A loop arginine, met by both a tyrosine and an aspartate of the starting antibody Fv, was the most distinctive residue of this site on a STAS domain-containing protein from Acidithiobacillaceae. Every structure and binding effect described here was computed, and none was measured.

Target sequence: MPAEATWERDSGGGLLLCGDWRLRPLDQVLRRGAGSLLRQRWEYLSFTKVTALDSATLAFVLDWQSAQRALGSPAELRDPPQTLLDLAKLYGLTQLWQENIHA

Starting Fv: VH: QVQLVQSGAEVKKPGSSVKVSCKASGGTSDRYYLSWVRQAPGQGLEWMGGIYGKDGIANYAQKFQGRVTITADESTSTAYMELSSLRSEDTAVYYCARGNGGVPTDDNQVWGKGTTVTVSS VL: QSVLTQPPSVSAAPGQKVTISCSGSSSNIEDNLVSWYQQLPGTAPKLLIYDNDKRPSGIPDRFSGSKSGTSATLGITGLQTGDEADYYCGTDDVNKPLGWVFGGGTKLTVL

Modelled complex:
Amino acid sequence: MPAEATWERDSGGGLLLCGDWRLRPLDQVLRRGAGSLLRQRWEYLSFTKVTALDSATLAFVLDWQSAQRALGSPAELRDPPQTLLDLAKLYGLTQLWQENIHA
Amino acid sequence: QVQLVQSGAEVKKPGSSVKVSCKASGGTSDRYYLSWVRQAPGQGLEWMGGIYGKDGIANYAQKFQGRVTITADESTSTAYMELSSLRSEDTAVYYCARGNGGVPTDDNQVWGKGTTVTVSS
Amino acid sequence: QSVLTQPPSVSAAPGQKVTISCSGSSSNIEDNLVSWYQQLPGTAPKLLIYDNDKRPSGIPDRFSGSKSGTSATLGITGLQTGDEADYYCGTDDVNKPLGWVFGGGTKLTVL
């Protein structure tokens, strides 16, 4: 599969991350004007279609949650991969998975 | 399919207020963002603000801050836009538009047919 | 005044192709997702393009969107007389959460 990040709008008002969300594909998403992903209010962030991630993905998730809380959203995470949870633990950010994670 | 039905035309005097309604029918959920957009005669579209149906949090364009109030009544699936201290330049067609979830636009965005408000002395 | 600049009008013959530009800045067009709206005479606007280049269900593929830097473009091929309408771009502004802006609009005439 090509190393590419995309997104979809889920029918429940969620943001669905798709594909490889490591540093380089993530940067290409942002260059396509995906600042709107932070600025619009979403009901949740879904990881069901993510195929690869790294610490840049975690940074995006934290930025997204911060923006969503400022908009009054619960900033819910759905189906976060174990690798994301492990990265959050490694960096001492376990609050990410304890407060806003749903399966 | 969601449909948006707006209240009828209004004729108002300067200095008064108008309250326009926008009722959703068909498949309605409380997870939506509804915008109010106006269009003066012969002019373009102007975003006024919007509201999240789920929790009633409203956002306003800076130009209208202090004069516009946007509310929603979930028991009747109806949103309202009230514009105060009316002036002749507020003469316009007022549209409601809504997307699914908590986002302003998506592949299912729908628009009302508009409510004509005429402000004349 | 609109912060998104569109040509006031464009025209082309039936069957031809036309493009409509929308010029903005890094805070709106470049950093955010662009939408396009069609307003047929006497009707409400309708969403034509969202997320820069995606079409809602029911919008034919002769309508397309694209973006480069601070400029977005709506393309229409196979022009039909029913395409005569006003066209608006719209997007977020990164300095104002849910601060939506529209372009000034472009009147398309099919001759």

H: and L: mark the antibody's heavy and light chains, each numbered sequentially; unprefixed residues belong to the target. Each candidate was built from and compared with the incumbent, the best design so far.

## Candidate 1

L:Asp51→Glu lengthened CDR-L2's salt-bridge partner for Arg9. In CDR-L3, L:Lys96→Glu altered a residue whose backbone bonded to Arg39, and L:Leu98→Glu one that grazed Arg39, Gln40 and Arg41. The candidate underperformed in silico. L:Glu51 kept the bridge and added a hydrogen bond to Trp7, but the other glutamates found no steady partner. Lost bonds from CDR-L1 to Gly35 and Ser36 may have contributed.

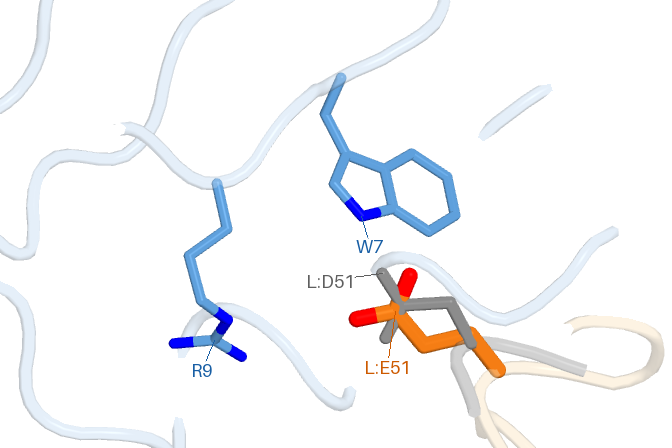
L:Asp51→Glu beside Trp7 and Arg9, with the old side chain gray, the new one orange and target residues blue. These views use one predicted model apiece and draw its polar contacts as dashes; only those that persist from model to model count as bonds in the text.

## Candidate 2

L:Asp51→His removed the acid facing Arg9, while L:Val94→Gln replaced a CDR-L3 side chain resting on Arg39. The pair was predicted to be severely damaging. No reliable binding mode emerged; losing the salt bridge was a plausible, though not isolated, cause.

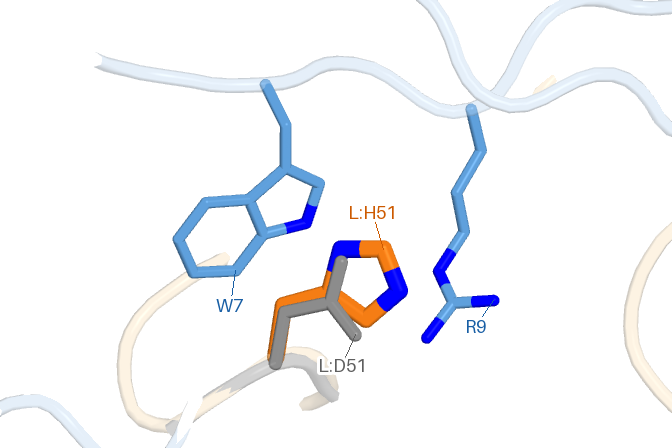
L:Asp51→His overlaid on the earlier pose, near Trp7 and Arg9.

## Candidate 3

L:Asn32→Ser shortened a CDR-L1 residue hydrogen-bonded to Arg39 and the Ser36 backbone. L:Asn52→Asp altered a CDR-L2 partner of the Arg32 backbone, and L:Val94→Tyr enlarged the residue against Arg39. This candidate underperformed badly in silico. Its placement was uncertain, perhaps because three contacts were disturbed at once.

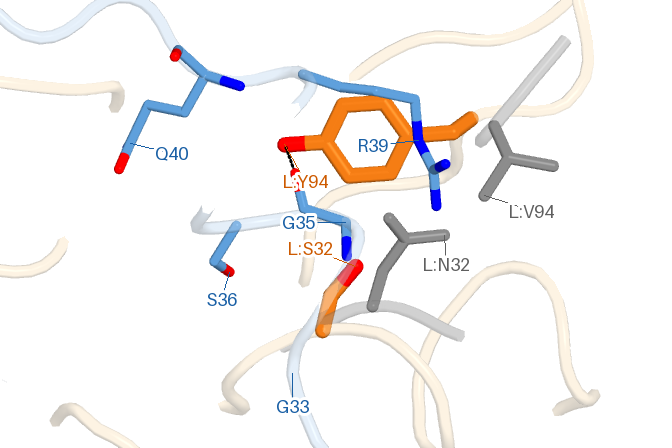
L:Asn32→Ser and L:Val94→Tyr near Ser36, Arg39 and Gln40.

## Candidate 4

H:Val103→Tyr enlarged a CDR-H3 residue lying against Trp42, and L:Lys96→Thr changed the one whose backbone bonded to Arg39. The substitutions were predicted to be tolerated, with no clear gain, so the incumbent stayed. The tyrosine leaned on Arg41 instead, apparently an even trade, while the threonine made no lasting contact.

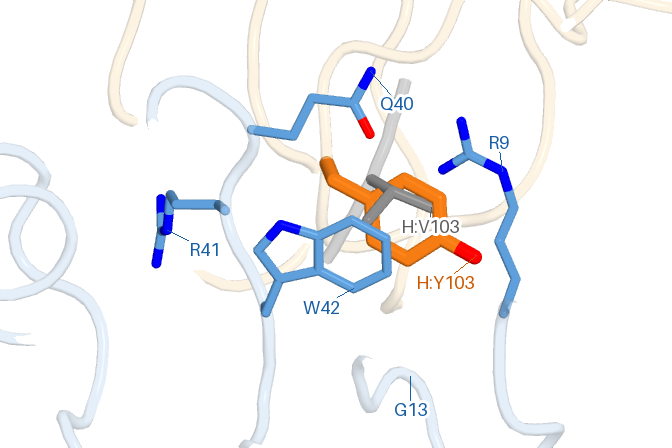
H:Val103→Tyr near Arg41 and Trp42.

## Candidate 5

H:Ile57→Asp put an acid where CDR-H2 brushed Arg41, Leu71 and Gly72. L:Asp92→Glu extended a CDR-L3 residue hydrogen-bonded to Ser36 and Gln40. The candidate outperformed the incumbent in silico and replaced it. The contacts hardly explained this: H:Asp57 had no steady partner and L:Glu92 only grazed Ser36. Elsewhere, L:Asp51 gained a bond to Trp7, while L:Asn32 lost Ser36 and H:Lys54 lost Glu43. Extra negative charge may have suited this arginine-rich surface.

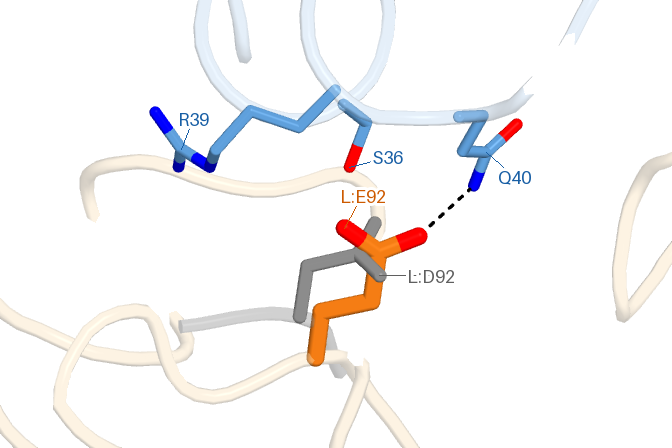
L:Asp92→Glu near Ser36, Arg39 and Gln40.

## Candidate 6

H:Gly101→Asn added a side chain at a CDR-H3 position with no steady contact, and L:Asn32→Gly removed the one bonded to Arg39. Together they were predicted to be highly damaging. The complex could not be modelled with confidence, leaving the cause unresolved.

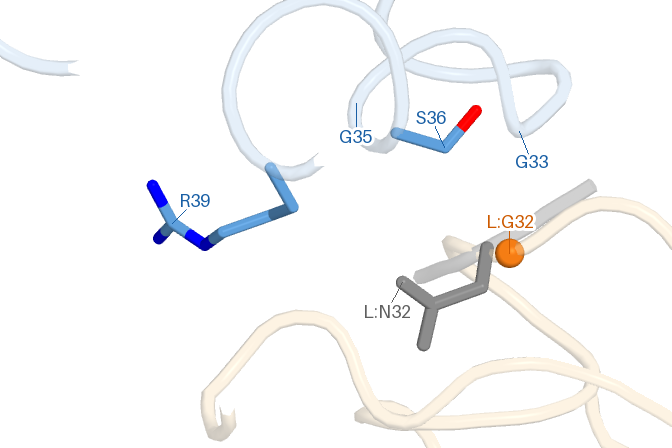
L:Asn32→Gly near Gly33, Ser36 and Arg39.

## Candidate 7

L:Asn32→Gly again removed the side chain bonded to Arg39, this time with H:Asn108→Ala at a CDR-H3 position lacking stable contact. In silico, the candidate underperformed by a wide margin and had no dependable pose. The shared glycine suggested that this incumbent relied on L:Asn32, though it was never changed alone.

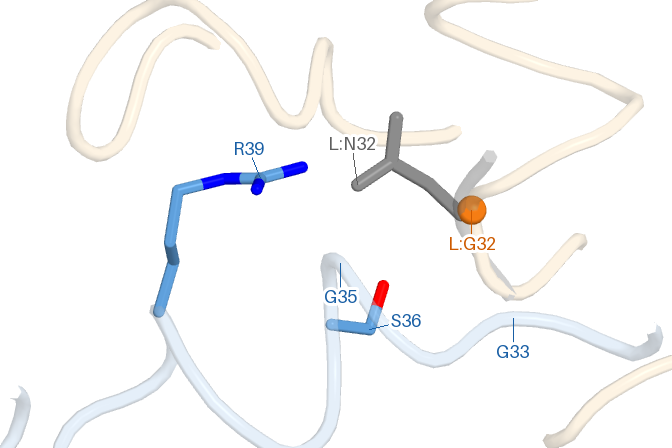
L:Asn32→Gly superimposed on the earlier pose, near Ser36 and Arg39.

## Candidate 8

H:Gly102→Leu added bulk where CDR-H3 skimmed Arg41. L:Leu33→Ile reshaped the CDR-L1 residue nestled against Trp7, Gly33 and Leu37. The combination was predicted to be damaging. The isoleucine kept that packing and gained a backbone bond to Ser36, but H:Leu102 found no partner. The pose shifted and H:Asp55 lost its salt bridge to Arg41, which may have outweighed new contacts with Arg9, Arg39 and Leu71.

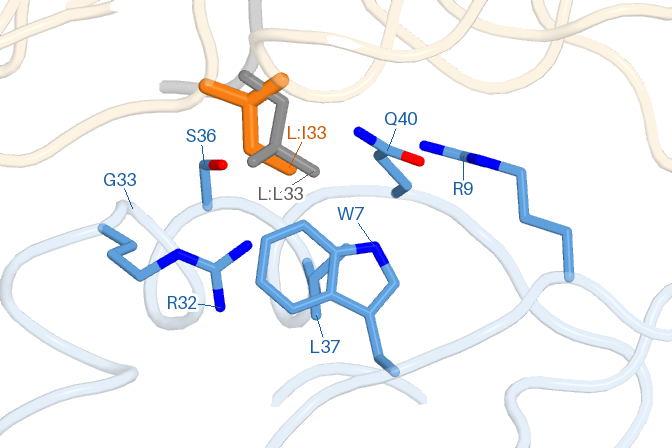
L:Leu33→Ile among Trp7, Gly33, Ser36 and Leu37.

## Candidate 9

H:Gly101→Asn returned at the unengaged CDR-H3 position, joined by H:Thr105→Pro and L:Val94→Gly, whose old side chains just reached Arg9 and Arg39 respectively. The set was predicted to be advantageous and became the incumbent. H:Asn101 hydrogen-bonded to Arg9, bonded twice to the Arg41 backbone and lay against Trp42, while L:Glu92 gained a bond to Ser36. The proline still only brushed Arg9, and the glycine had no steady contact. A small amide suits exposed backbone, so the asparagine probably helped, although the three substitutions were not separated.

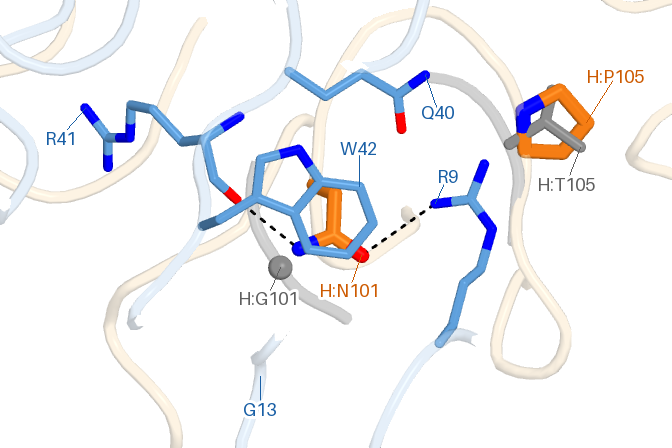
H:Gly101→Asn and H:Thr105→Pro near Arg9, Arg41 and Trp42, with the old binder laid onto the new pose.

## Candidate 10

H:Tyr52→Lys exchanged the CDR-H2 ring against Arg41 for a positive charge, and L:Asn52→Trp replaced the amide bonded to the Arg32 backbone. The result underperformed heavily in silico. The lysine made no steady contact, plausibly repelled by Arg41. The tryptophan packed against Trp7, Arg32 and Gly33, but the hydrogen bond disappeared and L:Leu33 lost Gly33, suggesting crowding.

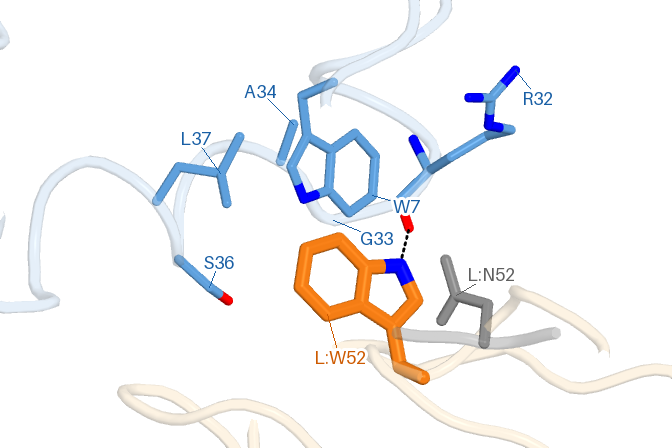
L:Asn52→Trp near Trp7, Arg32 and Gly33.

## Candidate 11

H:Gly102→Arg put a long cation at a position then without steady contact. L:Tyr50→Phe removed a hydroxyl from a framework residue grazing Arg9. The predicted effect was very damaging. The antibody adopted a different pose, with the arginine bonded to Thr6 and the phenylalanine disengaged. As with leucine earlier, H:102 may have lacked room for a large side chain in the original pose.

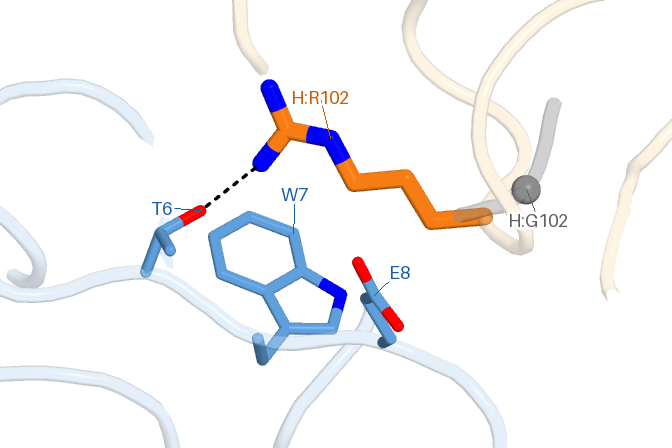
H:Gly102→Arg near Thr6, Trp7 and Glu8, with the old binder laid onto the new pose.

## Candidate 12

H:Gly53→Ile changed a CDR-H2 residue whose backbone bonded to Arg41. H:Asn101→Pro replaced the partner of Arg9, Arg41 and Trp42, and L:Asn52→Asp that of the Arg32 backbone. This trio underperformed sharply in silico and yielded no trustworthy pose. Proline lacks a backbone NH, and aspartate cannot donate a hydrogen bond as an amide does, so either could have broken an anchor.

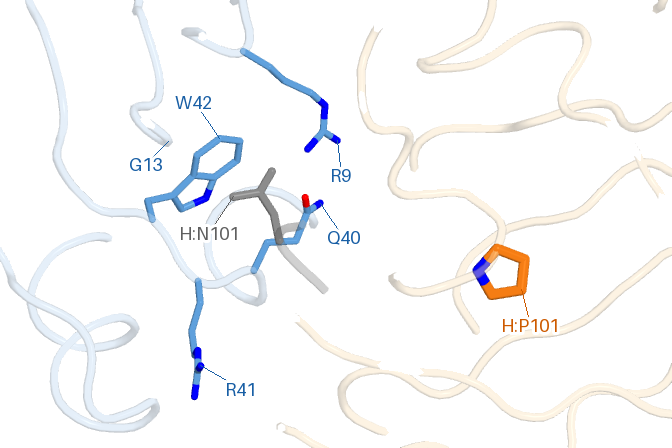
H:Asn101→Pro overlaid on the earlier pose, near Arg9, Arg41 and Trp42.

## Candidate 13

H:Arg31→Asn removed a CDR-H1 residue that paired with Glu43 and bonded to Ser73, albeit close to the like-charged Arg41. L:Leu33→Phe enlarged the side chain on Trp7, Gly33 and Ser36, and L:Lys96→Glu reversed a charge with no steady partner. The candidate was predicted to be damaging. The phenylalanine also reached Ala34 and Leu37, and the glutamate stayed unengaged. H:Asn31 merely brushed Gly13 and Glu43, and H:Asn101 lost Trp42. Those losses may have dominated, even though H:Lys54 took over the Glu43 bridge.

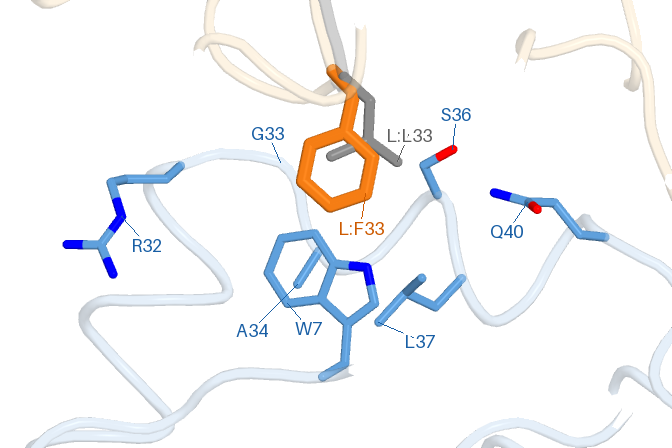
L:Leu33→Phe among Trp7, Gly33, Ala34, Ser36 and Leu37.

## Candidate 14

L:Glu30→Gly removed a CDR-L1 acid lightly touching Leu30 through Gly33, while L:Pro97→Ile changed a CDR-L3 residue then without stable contact. The pair underperformed severely in silico. Local contacts changed little and did not explain so large a drop, but H:Arg31 lost Ser73 and H:Asn101 lost one bond to Arg41. Altered loop shape or the loss of a charge near Arg31 and Arg32 may have mattered.

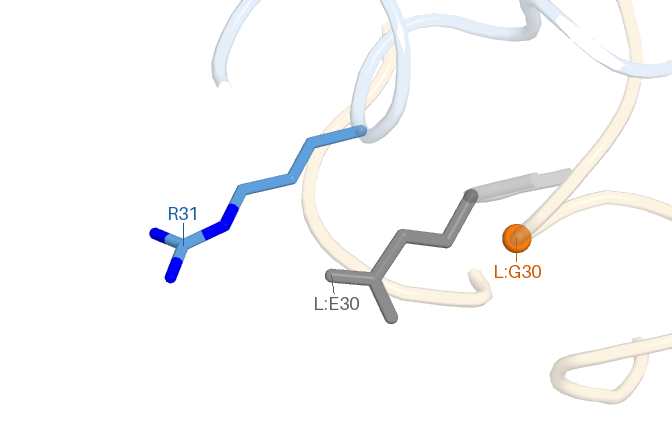
L:Glu30→Gly near the target's Arg31.

## Candidate 15

L:Asn32→Gly once more removed the side chain bonded to Arg39, now alongside L:Leu98→Ile at a position with no steady contact. This candidate outperformed the incumbent in silico and succeeded it. Both new residues touched the target only lightly, but backbone bonds formed from L:Glu30 to Gly33 and from L:Asp31 to Arg39, and L:Lys54 bonded to the Trp7 backbone. Glycine may have let CDR-L1 settle closer. Given candidates 6 and 7, any benefit apparently depended on context, such as L:Ile98, H:Pro105 or L:Gly94.

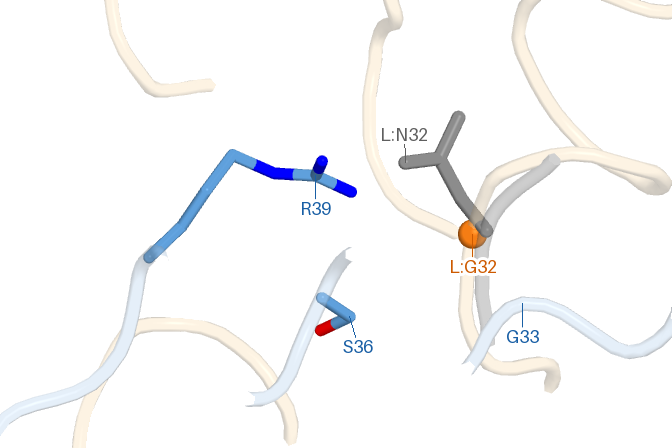
L:Asn32→Gly near Gly33, Ser36 and Arg39.

## Candidate 16

H:Asn101→Glu replaced the residue holding the Arg41 backbone and Trp42. L:Asp31→Ser changed one whose backbone bonded to Arg39, and L:Gly32→Trp added bulk beside Arg32, Gly33 and Arg39. These substitutions were predicted to be strongly damaging. In a different pose, the glutamate only grazed Arg31, the serine's backbone bonded to Gln40 and the tryptophan lay on Trp7 and Ser36. Disturbing both loops probably made the earlier fit untenable.

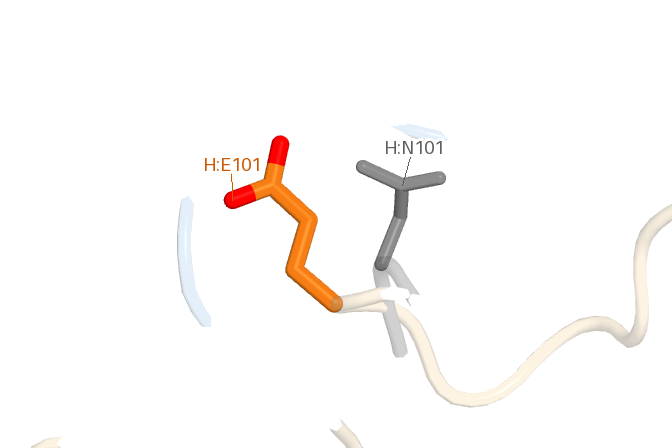
H:Asn101→Glu with the old binder laid onto the new pose and no target residue close enough to draw.

## What the target favored

Candidate 15 was the best design overall, far outperforming the start in silico with a confidently modelled interface. It carried H:Ile57→Asp, H:Gly101→Asn, H:Thr105→Pro, L:Asn32→Gly, L:Asp92→Glu, L:Val94→Gly and L:Leu98→Ile.

Final Fv: VH: QVQLVQSGAEVKKPGSSVKVSCKASGGTSDRYYLSWVRQAPGQGLEWMGGIYGKDGDANYAQKFQGRVTITADESTSTAYMELSSLRSEDTAVYYCARGNNGVPPDDNQVWGKGTTVTVSS VL: QSVLTQPPSVSAAPGQKVTISCSGSSSNIEDGLVSWYQQLPGTAPKLLIYDNDKRPSGIPDRFSGSKSGTSATLGITGLQTGDEADYYCGTEDGNKPIGWVFGGGTKLTVL

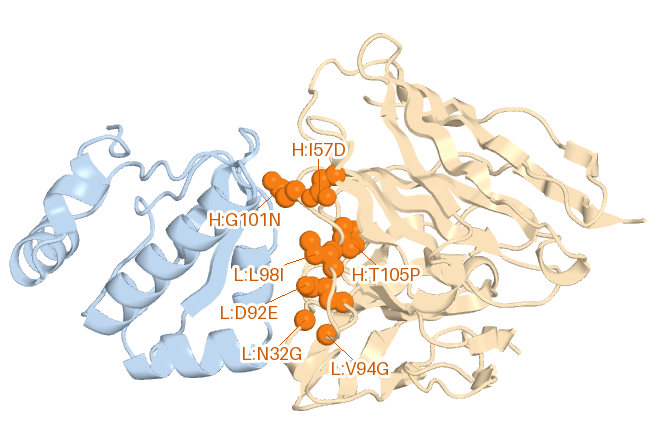
The final complex, with the target pale blue, the binder pale orange and the changed side chains as orange spheres.

The predictions favored acids placed directly against the target's arginines: H:Asp55 and H:Asp57 at Arg41, L:Asp51 at Arg9 and L:Glu92 at Arg39 all formed salt bridges in the final model. Packing came from the aromatic H:Tyr52 on Arg41, the aliphatic L:Leu33 on Trp7 and H:Arg31 on Glu43. Exposed target backbone suited small amides, with H:Asn101 at Arg41 and L:Asn52 at Arg32, while the CDR-L1 backbone bonded to Gly33 and Arg39. Glycine at L:32 was favored only in the later context.

The predictions disfavored candidates that added bulk at H:102, L:32 or L:52, put lysine at H:52, replaced H:Asn101, removed the acid at L:30 or L:51, or placed unpartnered glutamates at L:96 and L:98. Because substitutions always came in groups, each preference remained an inference.